Editing a nanobody against a bacterial BON domain protein

The target is a bacterial protein containing a BON domain, and the binder is a 119-residue nanobody.

Target sequence: MDLLRSGTLAALLMVLPGAAGCQSLFSKARIESPEEAAISKSVKARLAAEKTVNLTSVEVETNSGTVYLSGVVTSLAARERALKLAWEVKGVQTVVNHLEVEK

Starting nanobody: QVKLQESGGGLVQPGESLTLSCAVSVRLFSLFTVGWYRQAPGKQREMVASIDSAGDTDYLDSVKGRFTVSRDNTKNTVKLQMNSLKPEDTAIYYCNAKKSDGDIYTQYWGQGTQVTVSS

Folding the sequences together gives this model.
Amino acid sequence: MDLLRSGTLAALLMVLPGAAGCQSLFSKARIESPEEAAISKSVKARLAAEKTVNLTSVEVETNSGTVYLSGVVTSLAARERALKLAWEVKGVQTVVNHLEVEK
Amino acid sequence: QVKLQESGGGLVQPGESLTLSCAVSVRLFSLFTVGWYRQAPGKQREMVASIDSAGDTDYLDSVKGRFTVSRDNTKNTVKLQMNSLKPEDTAIYYCNAKKSDGDIYTQYWGQGTQVTVSS
């Protein structure tokens, strides 16, 4: 049954090549160095530990000493809190605010 | 090149005073919020004192009344007067300068100066 083997291989190949191709097109997100990853992890940990507002939806990316915060938060106060927490992490020189406030 | 250089740290006995000074080589120093953080062994770095561009100050509760932050915009310096020092004030003290410009929030750190209060 040559069609069944061809169908199986085609389905597997179509999934793998498409995913790999899309990953290549998304490679603007560089792999963080160990130092950058440590900063991102520390920022994420501080955001997750915050008890007064939910900051777990905030995405964190670090490039050298620059931390990019993105995602949606529920208030201006939550945004300011996220920025402050990121600034407190050792190694953070610059924080770029890409957070949007939900209406 | 931005450079923050602390001075004035040292070893003192409880109840004594120290003055920390920081020279801040930035353009438009008067627009920065400047101040002092400290980090003791095994603890997270914490804000001790800050003074913003309008001259308004903020202090860690445990140092209020004992520490005074001040700035001199003509000399680009920030100082921390530390009175009635206690062993729990032992830490590395870091000068910090912050500014924001739209969505970009930038800060600079000094390398730190050790303050040790004996016993």
């Amino acid at each position: 049954m040559d069609l069944l083997r061809s169908g199986t291989l085609a389905a597997l190949l179509m999934v793998l090549p498409g995913a790999a191709g899309c990953q290549s097109l998304f490679s603007k997100a560089r792999i963080e160095s160990p130092e950058e990853a440590a900063i991102s992890k520390s920022v994420k940990a501080r955001l997750a530990a915050e008890k007064t507002v939910n900051l777990t939806s905030v995405e964190v990316e670090t490039n050298s000493g620059t931390v990019y915060l993105s995602g949606v938060v529920t208030s201006l106060a939550a945004r300011e809190r996220a920025l402050k927490l990121a600034w407190e992490v050792k190694g953070v020189q610059t924080v770029v605010n890409h957070l949007e406030v939900e209406k | 090149q931005v450079k923050l250089q602390e001075s004035g740290g040292g070893l003192v006995q409880p109840g004594e005073s120290l003055t920390l000074s920081c020279a801040v080589s930035v353009r438009l120093f008067s627009l920065f919020t400047v101040g002092w953080y400290r980090q003791a062994p095994g603890k997270q770095r914490e804000m001790v004192a800050s003074i913003d561009s309008a001259g308004d100050t903020d202090y860690l509760d445990s140092v209020k009344g004992r520490f005074t932050v001040s700035r001199d915009n003509t000399k680009n310096t920030v100082k921390l007067q530390m009175n009635s020092l206690k062993p729990e004030d032992t830490a590395i003290y870091y000068c910090n300068a912050k500014k924001s410009d739209g969505d970009i929030y930038t800060q600079y750190w000094g390398q730190g100066t050790q303050v040790t209060v004996s016993s």

The site centers on a target helix carrying K84, W87 and E88, a loop that includes V92 and Q93, and a strand running from T94 to N97. The nanobody initially meets it through CDR3, its third binding loop, with residues 103, 105 and 107 hydrogen-bonded backbone to backbone with target N97, V95 and Q93. Nanobody positions are numbered sequentially, without an antibody numbering scheme.

Every structure and binding outcome here is a computer prediction, not a measurement. Each mutant is made from, and compared with, the current lead, meaning the best design so far.

1. Should T106Y, in CDR3, bind worse than the current lead? Result: yes, it is predicted to bind worse. Nanobody T106 only grazes target W87, Q93 and T94, yet with tyrosine there the complex cannot be modelled reliably. Threonine is small and favors an extended backbone, so a large ring may fit poorly in this stretch.

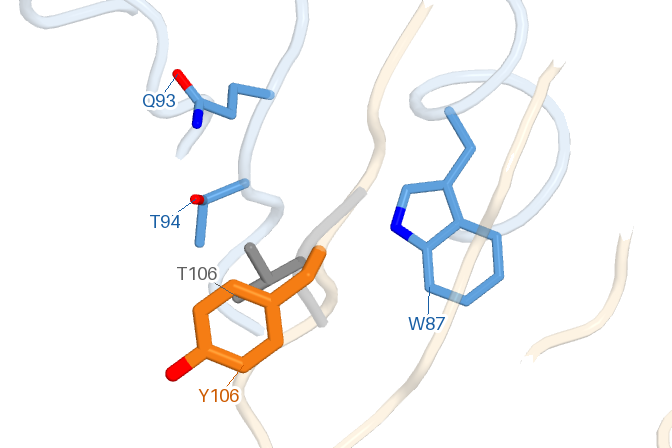
T106Y beside target W87, Q93 and T94, with the old side chain in gray, the new one in orange and the target's residues in blue. The close-ups each come from a single predicted structure, whose polar contacts are dashed; only those that persist from model to model count as bonds in the text.

2. Is Y108S, at the end of CDR3, likely to make the nanobody stickier? Result: no, it is predicted to be less sticky. The tyrosine just brushes target Q93, and the serine mutant has no dependable placement. So light a contact does not explain the loss, though the ring may help support the nanobody's own loop.

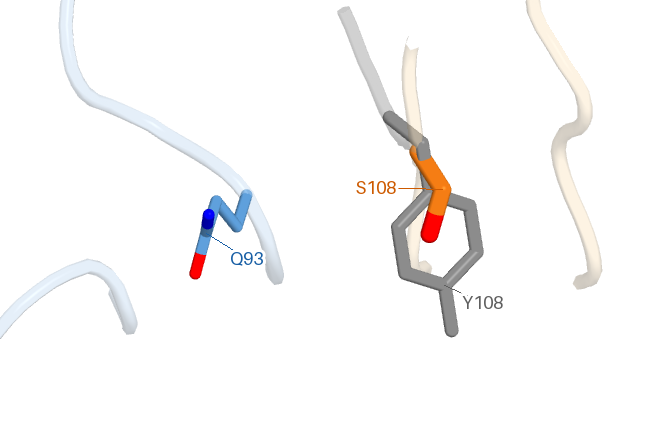
Y108S next to target Q93.

3. Is the CDR3 pair D103R and Y105K a gain, a loss or neutral? Result: a predicted loss. In the current lead, D103 lies against target N97, while Y105 rests on target L83, W87 and N97. With long, positively charged side chains at both positions, the binding mode becomes uncertain. Either edit could be responsible.

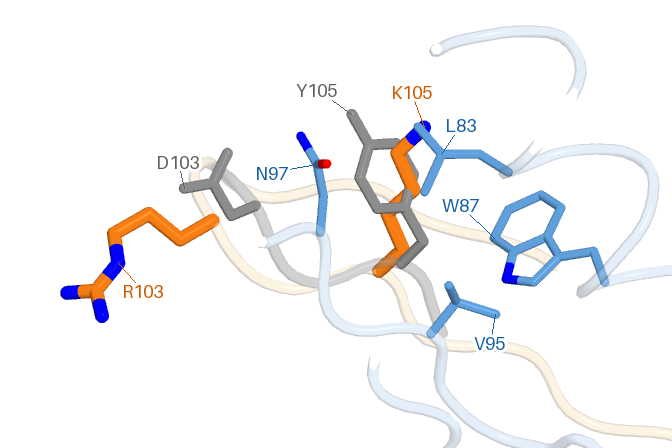
D103R and Y105K laid onto the earlier design's pose, near target L83, W87, V95 and N97.

4. Do T106A and Q107M together make a better binder than the current lead? Result: no, a poorer one in the prediction, with no clear docking. Nanobody Q107 lies against target W87 and Q93, and its side chain hydrogen-bonds to the backbone of target W87 and V92. Methionine lacks the amide needed for that, although alanine at the lightly engaged position 106 could also contribute.

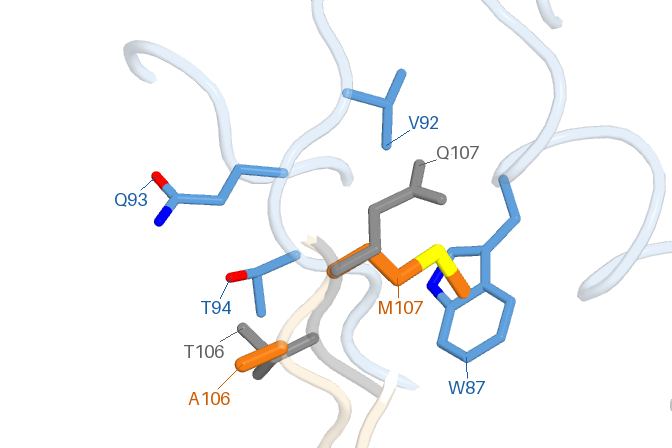
T106A and Q107M laid onto the earlier design's pose, near target W87, V92, Q93 and T94.

5. Should Q107N bind worse than the current lead? Result: yes, weaker binding is expected, and the mutant finds no settled position. Asparagine keeps glutamine's amide but is one carbon shorter. It probably cannot reach the backbone of target W87 and V92 while its own backbone stays paired with target Q93.

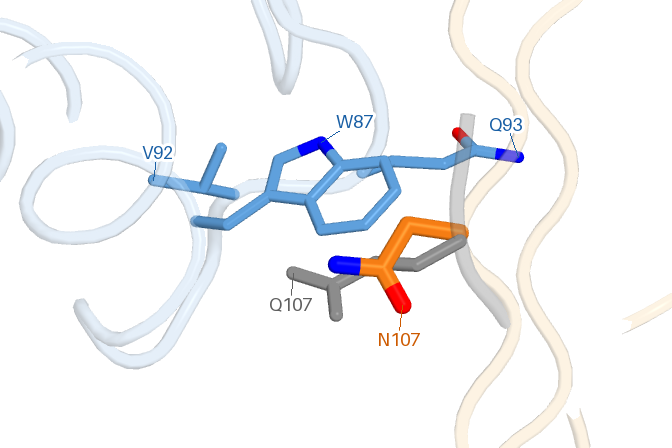
Q107N laid onto the earlier design's pose, near target W87, V92 and Q93.

6. Is D103L likely to make the nanobody stickier? Result: no, the prediction is less sticky. The aspartate sits against target N97 and pairs with its backbone, whereas the leucine mutant cannot be placed with confidence. Leucine has a similar shape but is nonpolar, which suggests that this end of the target strand prefers a polar neighbor.

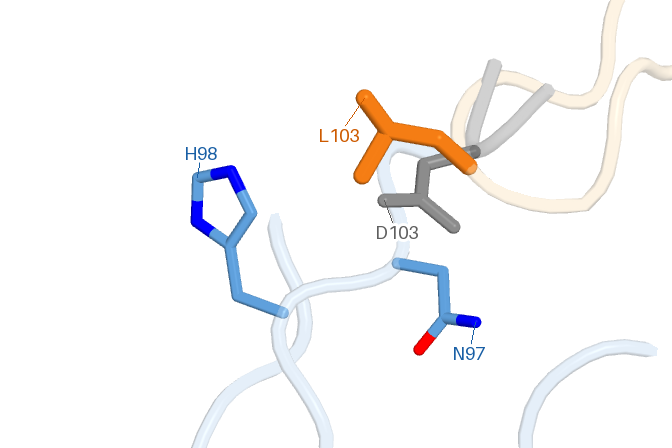
D103L near target N97 and H98.

7. Does Y105I count as a gain, a loss or neutral? Result: a predicted gain, and it becomes the current lead. Isoleucine gives up tyrosine's contacts with target L83 and N97 and a hydrogen bond to target W87, but still leans on W87 and pairs with the backbone of target V95.

New contacts appear elsewhere: nanobody T106 hydrogen-bonds to target T94, while framework Y37 touches target E88 and the backbone of framework M47 hydrogen-bonds to it. A smaller side chain, branched at its first carbon as strands prefer, may let the whole nanobody seat more closely.

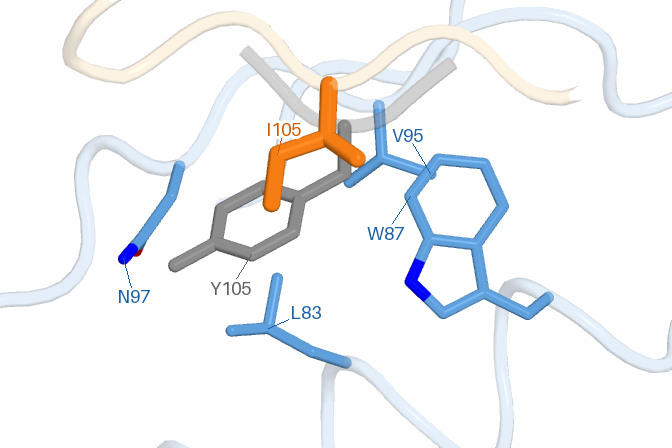
Y105I among target L83, W87, V95 and N97.

8. Is D58N, in CDR2, a better binder than the current lead? Result: no, it is predicted to be far poorer. In the current lead, D58 forms a salt bridge with target K84 on the helix. Asparagine is nearly the same size but neutral, and the mutant has no reliable docking, so the negative charge appears to matter.

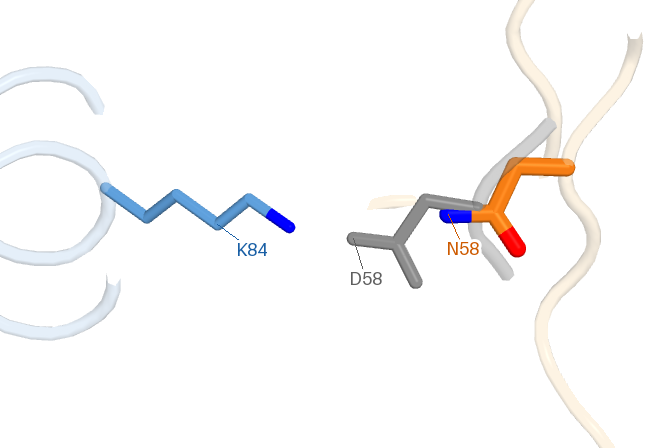
D58N beside target K84.

9. Should T106Y, now alongside I105, bind worse than the current lead? Result: yes, far worse by prediction. Nanobody T106 now hydrogen-bonds to target T94, and replacing it again leaves the complex unresolved. Tyrosine also has a hydroxyl, but at the end of a long ring, probably too far out to stand in for threonine's.

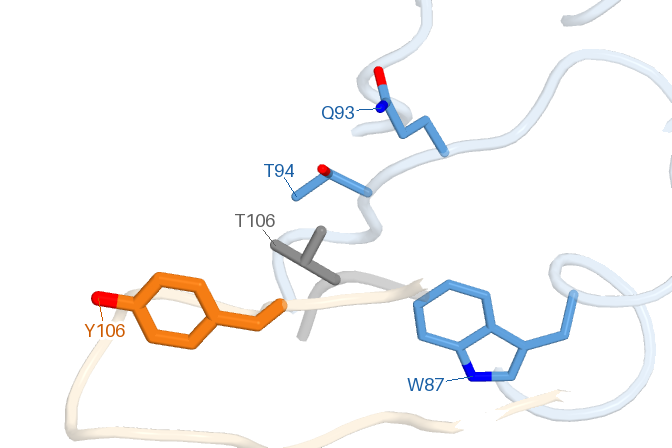
T106Y laid onto the earlier design's pose, near target W87, Q93 and T94.

10. Are D101G and I105Y, both in CDR3, likely to make the nanobody stickier? Result: no, it is expected to be much less sticky, with no stable placement. Nanobody D101 has no lasting target contact, while I105 rests on target W87. Restoring tyrosine may undo the earlier improvement, and glycine may loosen the loop, but this mutant cannot separate the two.

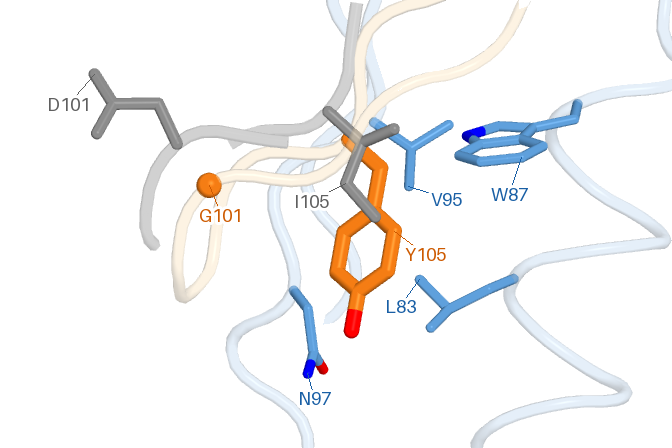
D101G and I105Y, with target L83, W87, V95 and N97.

11. Is D103N a gain, a loss or neutral? Result: a predicted gain, carried forward as the current lead. By this stage D103 holds only its backbone pairing with target N97. Asparagine keeps that, nestles against N97, and adds side-chain hydrogen bonds to the N97 backbone and to target H98. Its amide can donate hydrogen bonds as well as accept them, which plausibly explains its advantage over both aspartate and leucine.

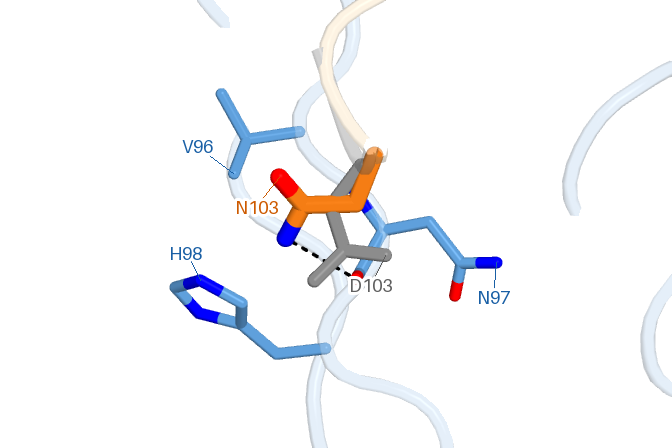
D103N beside target V96, N97 and H98.

12. Do I105Y and Y108H make a better binder than the current lead? Result: no, a far poorer one is predicted, and its position on the target is uncertain. The edits replace the isoleucine against target W87 and the tyrosine that skims target Q93. Both positions have been sensitive before, so neither edit can take the blame alone.

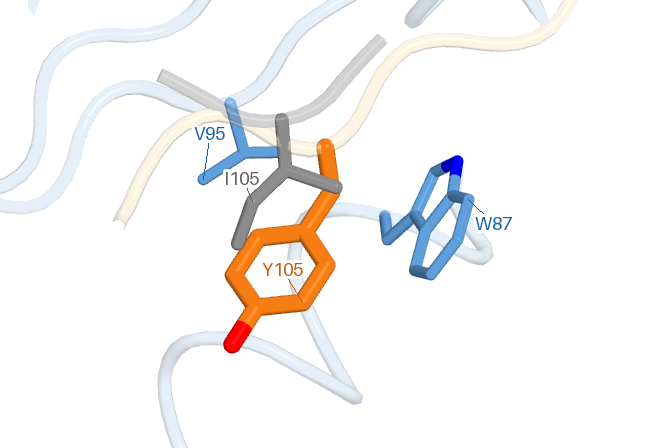
I105Y near target W87 and V95.

13. Should I105F bind worse than the current lead? Result: yes, it is expected to bind far worse. Isoleucine touches target W87 while pairing with target V95, but phenylalanine yields no convincing complex. This single edit suggests that a ring is too bulky for the current fit, even though the starting design accommodates tyrosine here.

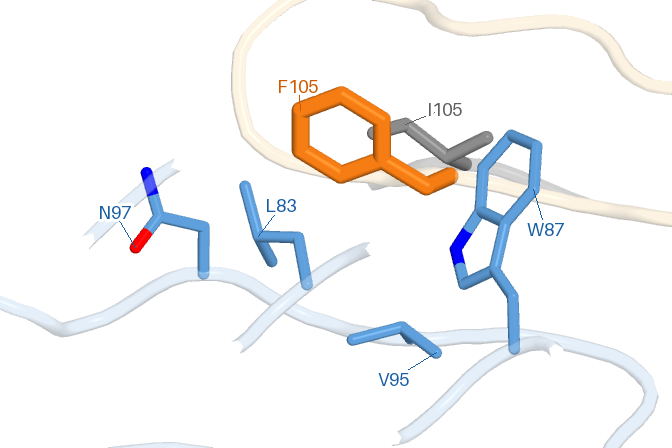
I105F among target L83, W87, V95 and N97.

14. Are I104V and I105V, neighbors in CDR3, likely to make the nanobody stickier? Result: yes, much stickier in the prediction, and both pass into the current lead. Each edit removes one methyl group and keeps the branching. Position 104 still touches target V96, and position 105 still meets target W87 and pairs with target V95. The contact partners are unchanged, so they do not explain the large gain, though a snugger fit is possible.

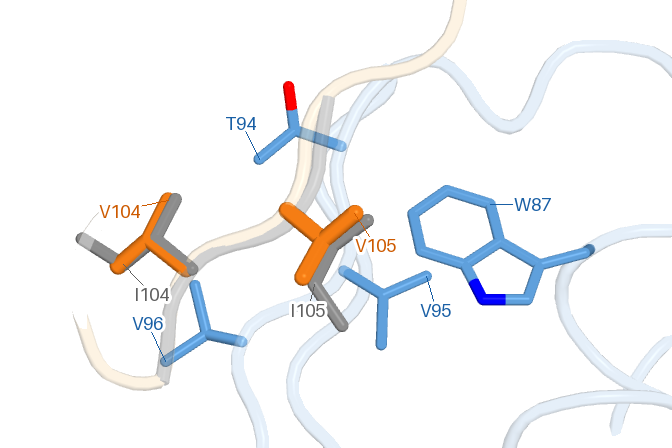
I104V and I105V, with target W87, T94, V95 and V96.

15. Does V104I count as a gain, a loss or neutral? Result: predicted neutral, so the current lead keeps V104. Either side chain makes a hydrophobic contact with target V96. Since undoing this edit changes little, the previous gain can be attributed mainly to I105V.

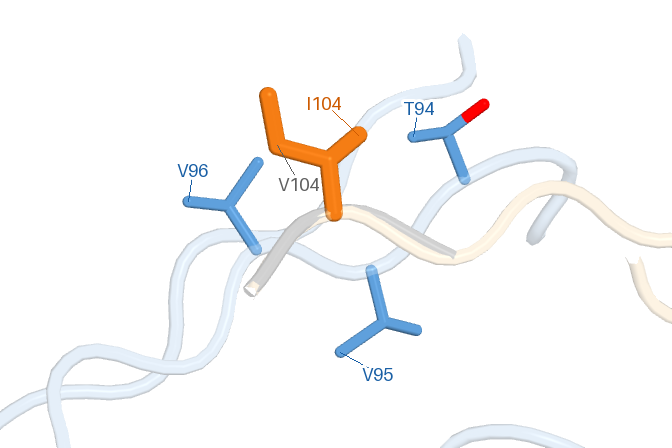
V104I beside target T94, V95 and V96.

16. Is K98L, near the start of CDR3, a better binder than the current lead? Result: no, it is modelled as far poorer. Nanobody K98 lies against target W87, and the leucine mutant has no trustworthy placement. Lysine offers a flexible hydrocarbon chain and a positive tip, both of which can suit a tryptophan ring. Shorter, branched leucine may be unable to reproduce that fit.

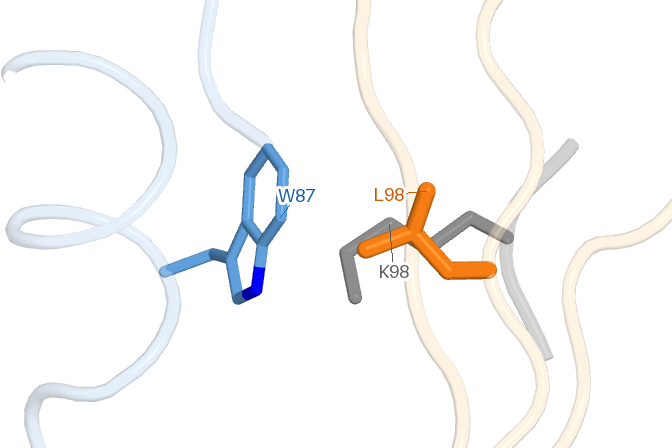
K98L beside target W87.

17. Should T106I bind worse than the current lead? Result: yes, far worse binding is predicted, with no well-defined complex. Isoleucine keeps threonine's branching but lacks the hydroxyl for a hydrogen bond to target T94. Taken with the tyrosine mutants, this suggests that position 106 needs to be both small and polar.

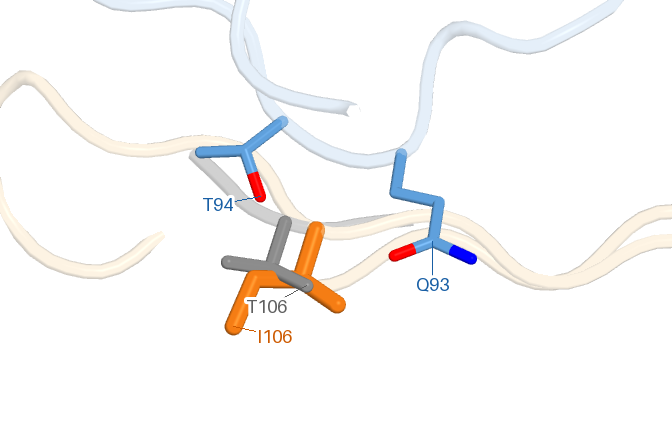
T106I near target Q93 and T94.

18. Are A54G in CDR2 and K98R in CDR3 likely to make the nanobody stickier? Result: no, it is predicted to be much less sticky. Position 54 has no steady target contact before or after, R98 still touches target W87, and nanobody Y37 gains a hydrogen bond to W87.

However, the nanobody loses its hydrogen bonds from Q44 to target R46 and from M47 to target E88, along with the salt bridge from D58 to target K84. The larger arginine may shift the nanobody on the helix, but an effect of the glycine cannot be excluded.

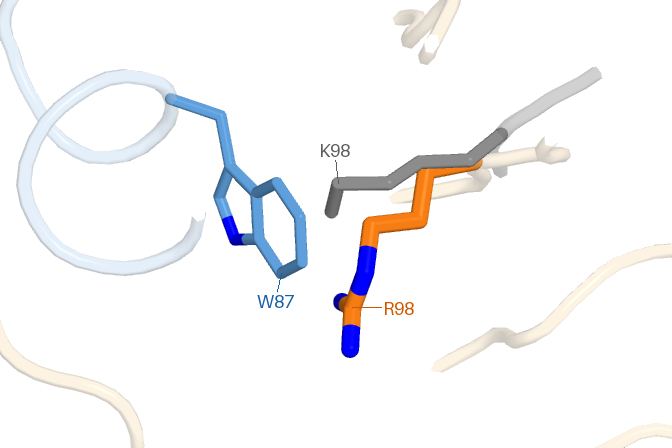
K98R beside target W87.

19. Is the pair D58A and Q107W a gain, a loss or neutral? Result: a large predicted loss, with no credible docking. Alanine cannot form the salt bridge to target K84, and bulky tryptophan is unlikely to reproduce glutamine's hydrogen bonds to the backbone of target W87 and V92. Gentler edits at each position already fared badly, so either could be enough.

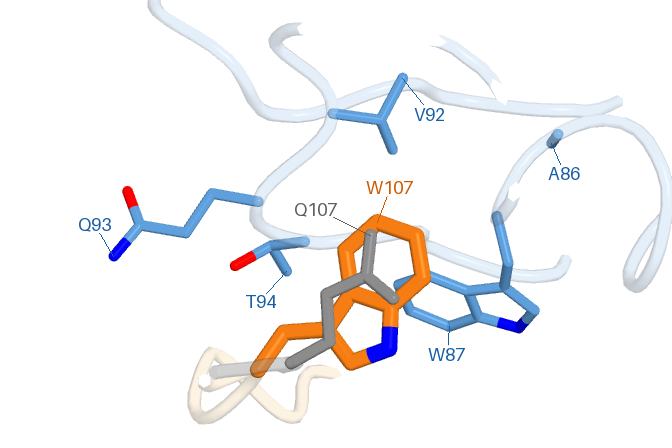
Q107W laid onto the earlier design's pose, near target A86, W87, V92, Q93 and T94.

The best design overall is mutant 14, which differs from the start by D103N, I104V and Y105V. It is predicted to bind far better than the starting nanobody, and its interface is modelled with confidence.

Final nanobody: QVKLQESGGGLVQPGESLTLSCAVSVRLFSLFTVGWYRQAPGKQREMVASIDSAGDTDYLDSVKGRFTVSRDNTKNTVKLQMNSLKPEDTAIYYCNAKKSDGNVVTQYWGQGTQVTVSS

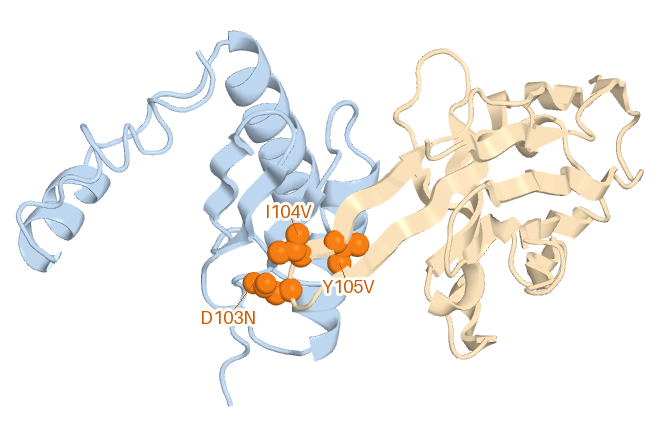
The whole final complex, with the target in pale blue, the nanobody in pale orange and the side chains that differ from the start as orange spheres.

For this target, the predictions favor a CDR3 that pairs with the backbone from target Q93 to N97 and carries well-sized side chains. They favor asparagine at 103 for hydrogen bonds to target N97 and H98, valine or isoleucine at 104 against target V96, and a compact valine at 105 against target W87. Threonine suits 106 beside target T94, and 107 appears to need glutamine's full length to reach the backbone of target W87 and V92.

Around that strand, the predictions favor keeping nanobody K98 against target W87, the negative charge of nanobody D58 opposite target K84, and the tyrosine at 108. The framework also takes part, with Y37 against target W87 and E88, M47 bonded to target E88, and Q44 and R45 bonded to target R46, although none of these was edited. The changes to avoid, by prediction, are rings at 105 or 106, nonpolar replacements at 98, 103 or 106, a shorter side chain at 107, and removing the charge at 58.